# Fitting an antibody Fv to a peptidylprolyl isomerase

The site on this peptidylprolyl isomerase posed a problem of mixed chemistry. Aromatic and aliphatic side chains lay among charged groups and exposed loop backbone, so a binder had to cover greasy surface without leaving buried polar atoms unpaired. Every structure and outcome described here was a computed prediction, and none came from a laboratory measurement.

Target sequence: MGVQREILRMGNGKDHPKPGDPVELNYTGYLYDESNPDHHKGKEFDSSKRQGPLKATIGTGDVIRGWDEGVPQMTLGEKAILTMSGDYAYGEKGFPGLIPPNASLVFEVELLKIRNQCI

Starting Fv: VH: EVQLVESGAEVKKPGSSVKVSCKASGDNFYRSSYSWVRQAPGQGLEWMGGIILAYDLTNYAQKFQGRVTITADESTSTAYMELSSLRSEDTAVYYCARKRLSHSPDALSKFSMDVWGQGTTVTVSS VL: QSALTQPASVSGSLGQSVTISCTGSSSNIGRYDAVSWYQQHPGKAPNLMIYDTTRQSGVSNRFSGSKSGNTASLTISGLQAEDEADYYCSSVTSSGIVVFGGGTKLTVL

Here is the predicted structure of the unmutated complex.
Amino acid sequence: MGVQREILRMGNGKDHPKPGDPVELNYTGYLYDESNPDHHKGKEFDSSKRQGPLKATIGTGDVIRGWDEGVPQMTLGEKAILTMSGDYAYGEKGFPGLIPPNASLVFEVELLKIRNQCI
Amino acid sequence: EVQLVESGAEVKKPGSSVKVSCKASGDNFYRSSYSWVRQAPGQGLEWMGGIILAYDLTNYAQKFQGRVTITADESTSTAYMELSSLRSEDTAVYYCARKRLSHSPDALSKFSMDVWGQGTTVTVSS
Amino acid sequence: QSALTQPASVSGSLGQSVTISCTGSSSNIGRYDAVSWYQQHPGKAPNLMIYDTTRQSGVSNRFSGSKSGNTASLTISGLQAEDEADYYCSSVTSSGIVVFGGGTKLTVL
């Protein structure tokens, strides 16, 4: 329930995004698959691979709740798995044609920049 | 800045087809939603359908299912709407419009249309 | 027949306020559905004014949107002559289909 974080690569251990901070992220998003031993990564539905890092504001509702709560736990330069229940993602509505109602999601996220600060 | 430029006005006979183009500039074409909305003279706005390349997703309003085809060409940043079996009631202005996909996809997020083309007048007459 | 119901017309005097309603159902203006408002002057493309309850960049703070139950409202305060236009509400159904209201002609007296 909620959002769970598993660190794949440590960040700098000290700099966290605060509510209202602009961040830059690399990410890949998957539907949750309980049977997959690779962090439960199911079908990939979205990534930053083609267009480059996502620029977003954290903690303001501009992104899904699992990111608003999970990304502030990360430190600059960290790569992590964020696993979240459907109510922390796209909820009952889902995203028609892409994400089923109430689907749990897995994101691989890399925190590249907080405000003007990067590694 | 994002701009949408549509193809020019068309005069068509009943039973024929029309294909309207919508060239985007200044946009992340791959990660935007492109919609087609028409407006008959003196009437309101009517959504016909839309396309999102990032998700390989195309949706059509039920009224137009089977007559409308929406496609996109990423190499030219151009969306297309083709309407077949034209009738006089298809006389309208056809707009393309777009919404950048956001990562704020909570249940309240939606496909609004924040940038619009200038409109393409299609006249269907004998 | 539109799935979203708007009054056909409303009017108000310069400097006053008007409210345009947009009534749907739980399937298109429910608790989780964002409602957008568009302004259209004659001969022009529509212009997004309100996305959910948020004004588009560059839109005057005289425009505000709200939602209660299955009804969204656009309120325009301090009416100016330039506000005379057609106004459309819009939402997205649970199946991903975009719907528009029938439109409201605002006359500024």

Numbering runs sequentially along each chain and follows no antibody scheme. Binder residues are marked heavy or light, and unmarked residues belong to the target. Each mutant was made from the best design so far, called the template, and compared with it.

In the starting model, heavy R31 and heavy E74 formed salt bridges with target D46 and R50, respectively, and light D33 formed one with K93. Heavy I52 and heavy Y55 lay against F95, while CDR-H3 reached Y27, L54, I64 and Y90.

## Heavy N28T/I52F/H103I/A107G

The prediction for heavy N28T/I52F/H103I/A107G gave its effect on binding as strongly unfavorable. In the template, heavy N28 hydrogen-bonded to Q51, heavy I52 rested on F95, and heavy A107 had no steady partner. Heavy H103 lay against Y27 and L54, hydrogen-bonded to Y27 and paired its backbone with that of I64. The mutant could not be placed reliably on the target. Isoleucine cannot make a side-chain hydrogen bond, which may have mattered, but the swaps could not be judged separately. The starting design remained the template.

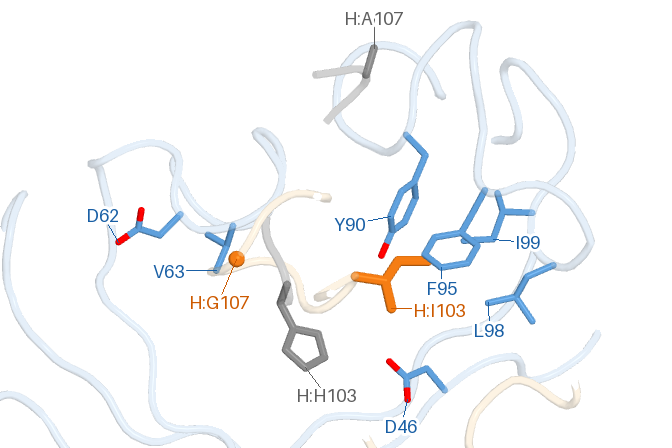
Heavy H103I/A107G laid onto the template's pose near target D46, V63, Y90 and F95, with old side chains gray, new ones orange and target residues blue. Dashes in these pictures mark polar contacts in a single prediction; the text counts only contacts that most of the models share.

## Heavy L57T/D106I/A107V and light S94R

Heavy L57T/D106I/A107V with light S94R was predicted to make the Fv a much looser binder than the template. Heavy L57 had rested against G97 and light S94 had grazed P96, while heavy D106 and heavy A107 had made no lasting contact. No dependable pose emerged. Adjacent β-branched residues may have distorted CDR-H3, but the old contacts did not establish a cause. The swaps were dropped.

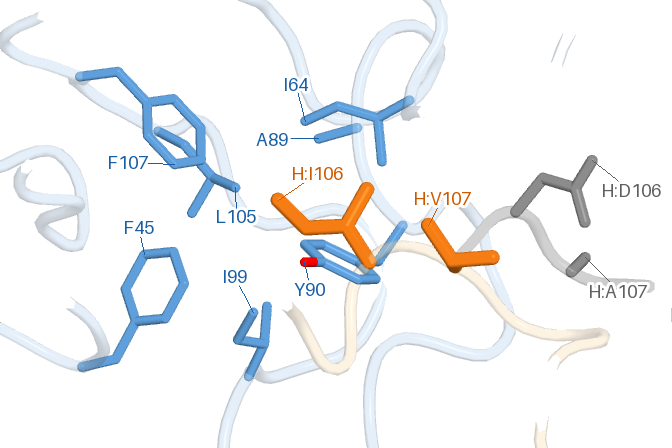
Heavy D106I/A107V laid onto the template's pose near target F45, I64, A89 and Y90.

## Heavy R31N

Heavy R31N was a predicted setback. The arginine, in CDR-H1, had formed a salt bridge with D46 and leaned on Q51, and with asparagine the binding geometry became uncertain. Because this swap came alone, the loss could be assigned to its position. Asparagine is shorter and uncharged, so it probably could not replace the guanidinium as a partner for the target's carboxylate. The arginine stayed.

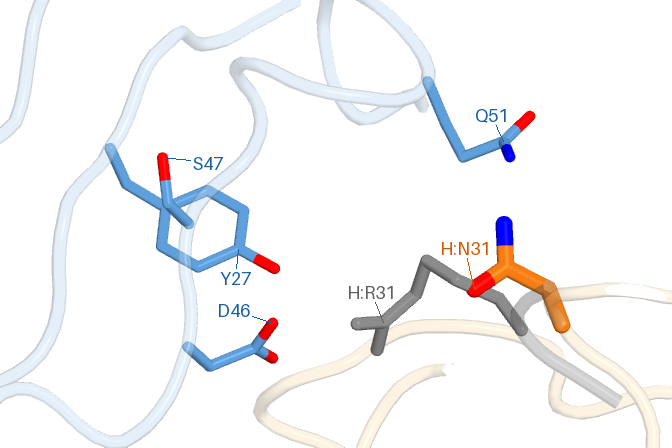
Heavy R31N with target Y27, D46, S47 and Q51.

## Heavy Y55F and light G96K

The modelled affinity of the mutant carrying heavy Y55F and light G96K was far lower than the template's. Heavy Y55, in CDR-H2, had hydrogen-bonded to D46 and pressed against D46, F95 and L98. Light G96, in CDR-L3, had only brushed target P96. One swap removed a hydroxyl, and the other put a long cation where there had been no side chain. Without a trustworthy pose, their effects could not be separated, and neither was kept.

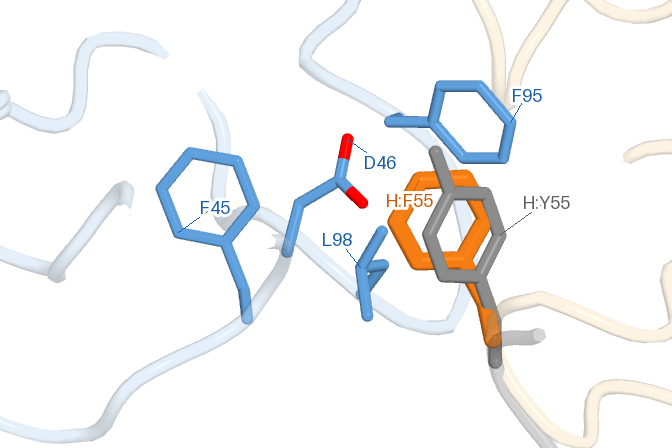
Heavy Y55F laid onto the template's pose near target F45, D46, F95 and L98.

## Heavy N28T/Y55L/H103L/F111I

The computed effect of heavy N28T/Y55L/H103L/F111I on binding was strongly unfavorable. Heavy N28, heavy Y55 and heavy H103 had hydrogen-bonded to Q51, D46 and Y27, respectively, whereas heavy F111 had no regular contact. The mutant found no convincing placement and was discarded. Leucine offers hydrophobic bulk without a flat ring or a polar atom, so the set may have sacrificed both shape and hydrogen bonding.

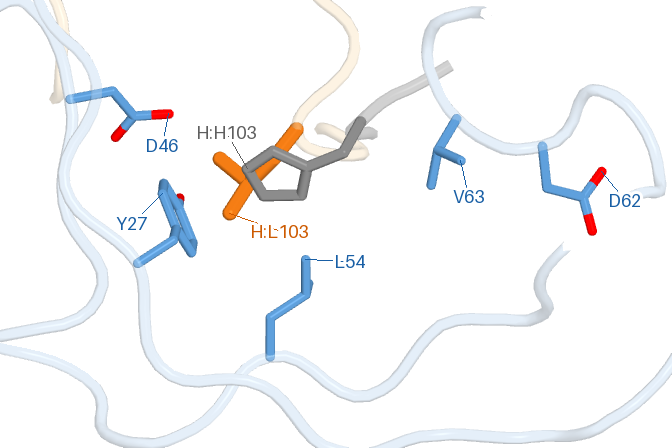
Heavy H103L laid onto the template's pose near target Y27, D46, L54 and V63.

## Heavy Y30F/F111S

Heavy Y30F/F111S was expected to yield a looser binder. Heavy Y30 had lain against both R50 and Q51, but phenylalanine kept only the R50 contact. Heavy position 111 had no steady partner before or after. Elsewhere, heavy S104 gained a hydrogen bond to Y90, which evidently did not compensate. The cost may have come from the missing Q51 contact or from poorer support of CDR-H3 by the small serine. The template was unchanged.

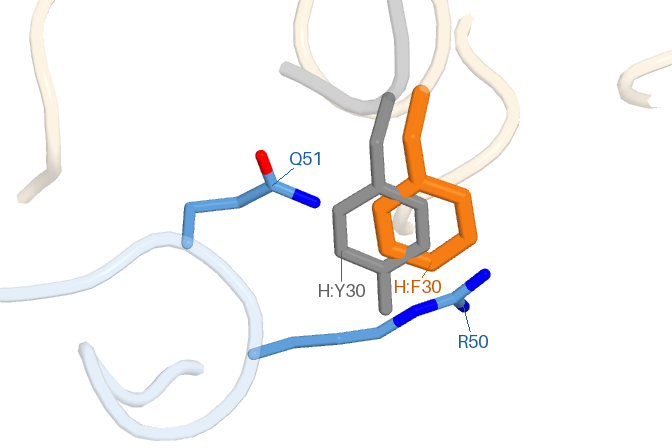
Heavy Y30F with target R50 and Q51.

## Heavy Y55K/S104Y/D106L and light S94F

Heavy Y55K/S104Y/D106L with light S94F was, by prediction, a setback. A flexible cation replaced the heavy Y55 ring that had spanned D46, F95 and L98. Large rings replaced heavy S104, which had skimmed G61 through I64, and light S94, which had grazed P96. Heavy D106 had lacked a steady contact. Lost packing and new crowding were both plausible, but the pose was too uncertain to decide between them. None of the swaps was retained.

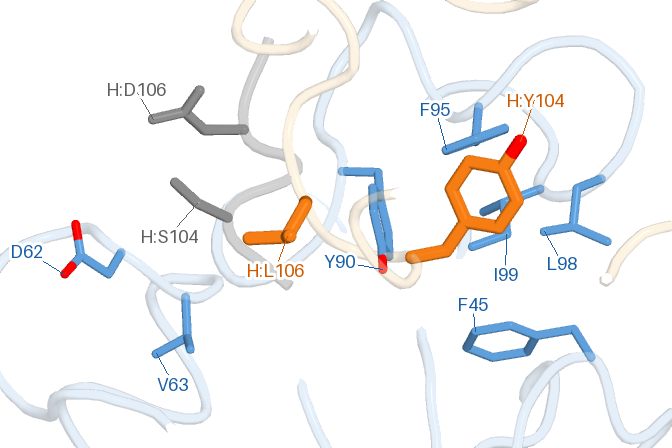
Heavy S104Y/D106L laid onto the template's pose near target D62, V63, Y90 and F95.

## Heavy L57P/F111R

The predicted affinity of heavy L57P/F111R fell far below the template's. Of the original residues, only heavy L57 had touched the target consistently, at G97, and the mutant gave no reliable complex. Proline restricts the backbone and removes an amide hydrogen, while arginine is costly to bury, so either could have disturbed the binding loops. The starting design remained the template.

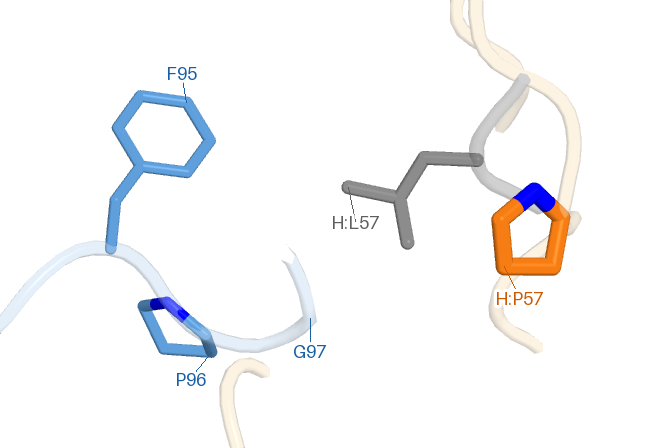
Heavy L57P laid onto the template's pose near target F95, P96 and G97.

## Light Y32G

The prediction for light Y32G gave its effect on binding as strongly favorable. The tyrosine, in CDR-L1, had made only glancing contact with E92 and K93, whereas the glycine hydrogen-bonded to K93 through its backbone. Heavy K110 also settled against F95, and heavy F111 against P96. Removing the ring may have let this target loop sit closer to CDR-H3. Heavy Y55 lost its hydrogen bond to D46, which suggested that this bond was dispensable. The mutant became the template.

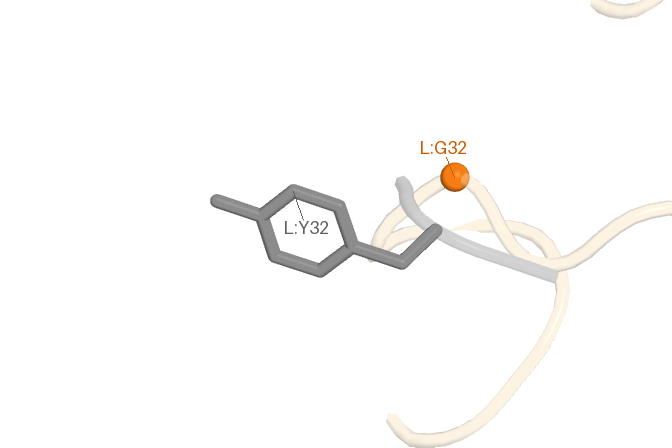
Light Y32G, with the old binder laid onto the new pose and no target residue close enough to draw.

## Heavy N28D/Y30T/L108Y and light S95Y

Heavy N28D/Y30T/L108Y with light S95Y was modelled as a much looser binder than the new template. Heavy Y30 had covered R50 and Q51, and heavy L108 had fitted against K93 and P96. Heavy N28 had only brushed Q51, as light S95 had P96 and G97. The mutant had no credible pose. Shrinking one packing residue while enlarging another may have spoiled the fit in both places, although no swap was isolated. The set was dropped.

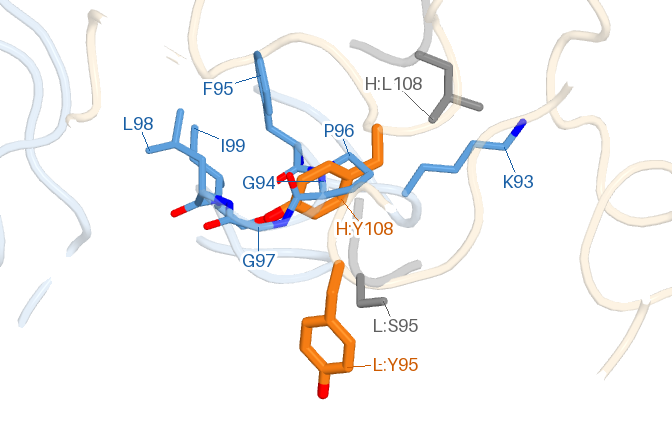
Heavy L108Y and light S95Y laid onto the template's pose near target K93, F95, P96 and G97.

## Light T53S

Light T53S was predicted to be a wash. Neither threonine nor serine at this CDR-L2 position made steady contact with the target, so the lost methyl group probably had little to contribute. The template kept its threonine.

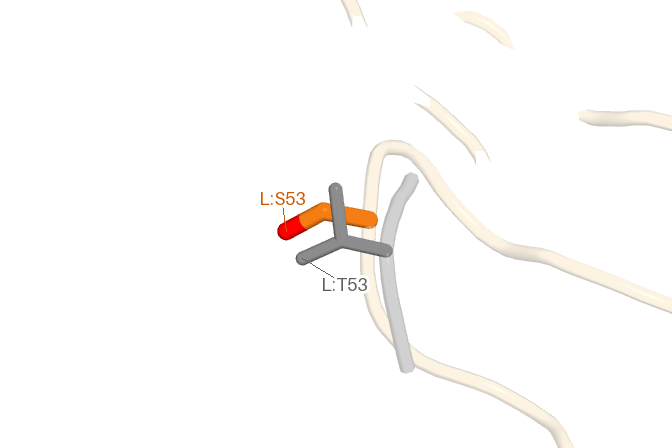
Light T53S, with no target residue close enough to draw.

## Heavy S33M/P105R and light G32Y/S95Q

The computed affinity of heavy S33M/P105R with light G32Y/S95Q was higher than the template's. Heavy P105 had rested on V63 and I64, whereas the arginine hydrogen-bonded to the backbone of D87, a role suited to its long reach and donor groups. The restored light Y32 lay against K93 in place of the glycine's backbone bond. Heavy position 33 still had no steady contact, and light position 95 still skimmed P96 and G97. Heavy R31 gained a hydrogen bond to the backbone of S47.

No single swap could take the credit, but glycine at light position 32 was evidently not required in this setting. The whole set was carried forward as the template.

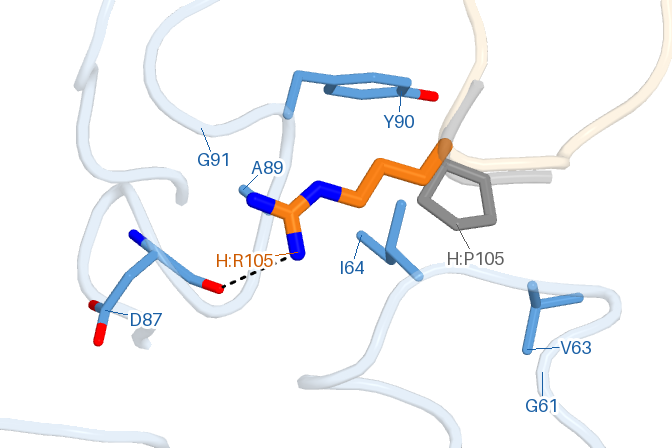
Heavy P105R with target V63, I64, D87 and Y90.

## Light S94M

The predicted effect of light S94M on binding was essentially null. Serine had grazed P96 and G97, and methionine formed a backbone-to-backbone hydrogen bond with G97. That bond did not use the new side chain, and the contacts did not explain why it brought no net gain. The serine was retained.

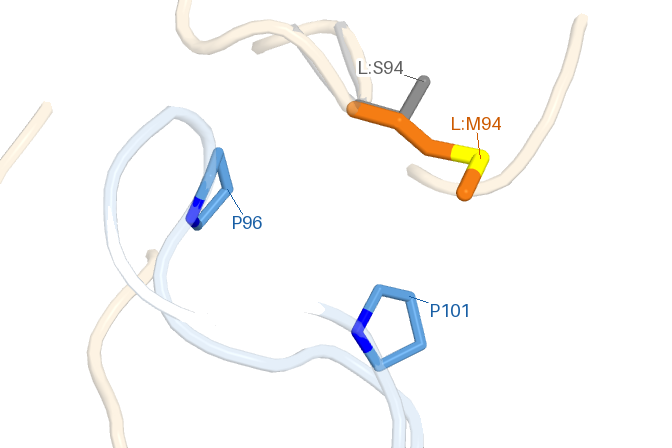
Light S94M with target P96 and P101.

## Heavy H103Y/K110A

Heavy H103Y/K110A was predicted to make a tighter binder. In the template, heavy H103 hydrogen-bonded to Y27 and touched L54. Tyrosine preserved both interactions, added packing against Y27 and V63, and paired its backbone with that of I64. Alanine at heavy position 110 kept the lysine's contact with F95. The hydrogen bonds from heavy N28 to Q51 and from heavy R31 to the S47 backbone were lost.

The larger ring may have filled the site better while still satisfying Y27, and alanine may have avoided placing a charge beside F95. Their shares could not be separated, and both were kept.

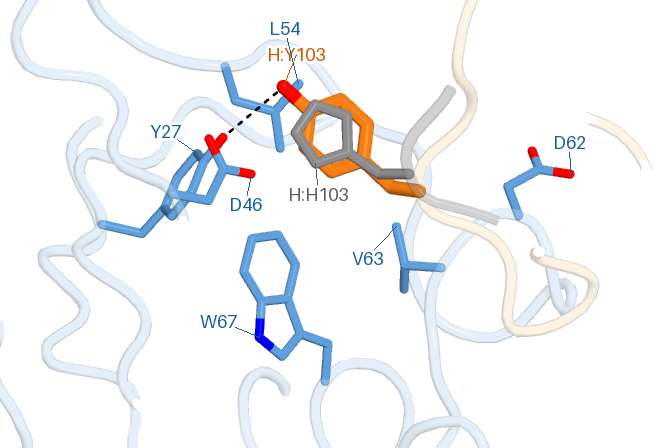
Heavy H103Y with target Y27, L54, V63 and W67.

## The resulting design

The heavy H103Y/K110A mutant was the best design overall, predicted to bind far better than the start and modelled with a confident interface. It carried heavy S33M/H103Y/P105R/K110A and light S95Q, with light position 32 back at its original tyrosine.

Final Fv: VH: EVQLVESGAEVKKPGSSVKVSCKASGDNFYRSMYSWVRQAPGQGLEWMGGIILAYDLTNYAQKFQGRVTITADESTSTAYMELSSLRSEDTAVYYCARKRLSYSRDALSAFSMDVWGQGTTVTVSS VL: QSALTQPASVSGSLGQSVTISCTGSSSNIGRYDAVSWYQQHPGKAPNLMIYDTTRQSGVSNRFSGSKSGNTASLTISGLQAEDEADYYCSSVTSQGIVVFGGGTKLTVL

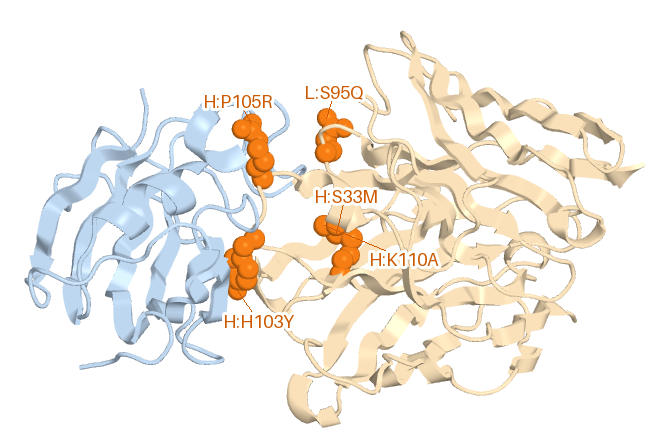
The whole final complex, with the target pale blue, the binder pale orange and side chains that differ from the start shown as orange spheres.

## What this target wanted from a binder

The predictions favored a ring able to hydrogen-bond at heavy position 103, facing Y27, L54 and V63, with the backbones of heavy Y103 and heavy S104 paired to I64 and D62. They also favored broad nonpolar cover of the target loop from K93 to L98. This came from heavy I52, Y55, L108 and F111, the small heavy A107 and A110, and light Y32.

On the polar side, the favored design paired heavy R31 with D46 and framework heavy E74 with R50, and laid heavy Y30 across R50 and Q51. Heavy R105 arrived in a favorable set, but its bond to D87 was not among the final contacts, so its role was less certain.

The clearest change to avoid was trading heavy R31 for a short, neutral side chain. The predictions also disfavored sets containing aliphatic residues at heavy position 103, replacements of heavy Y30, Y55 or L57, or tyrosine at heavy positions 104 or 108, although none of these was tested alone.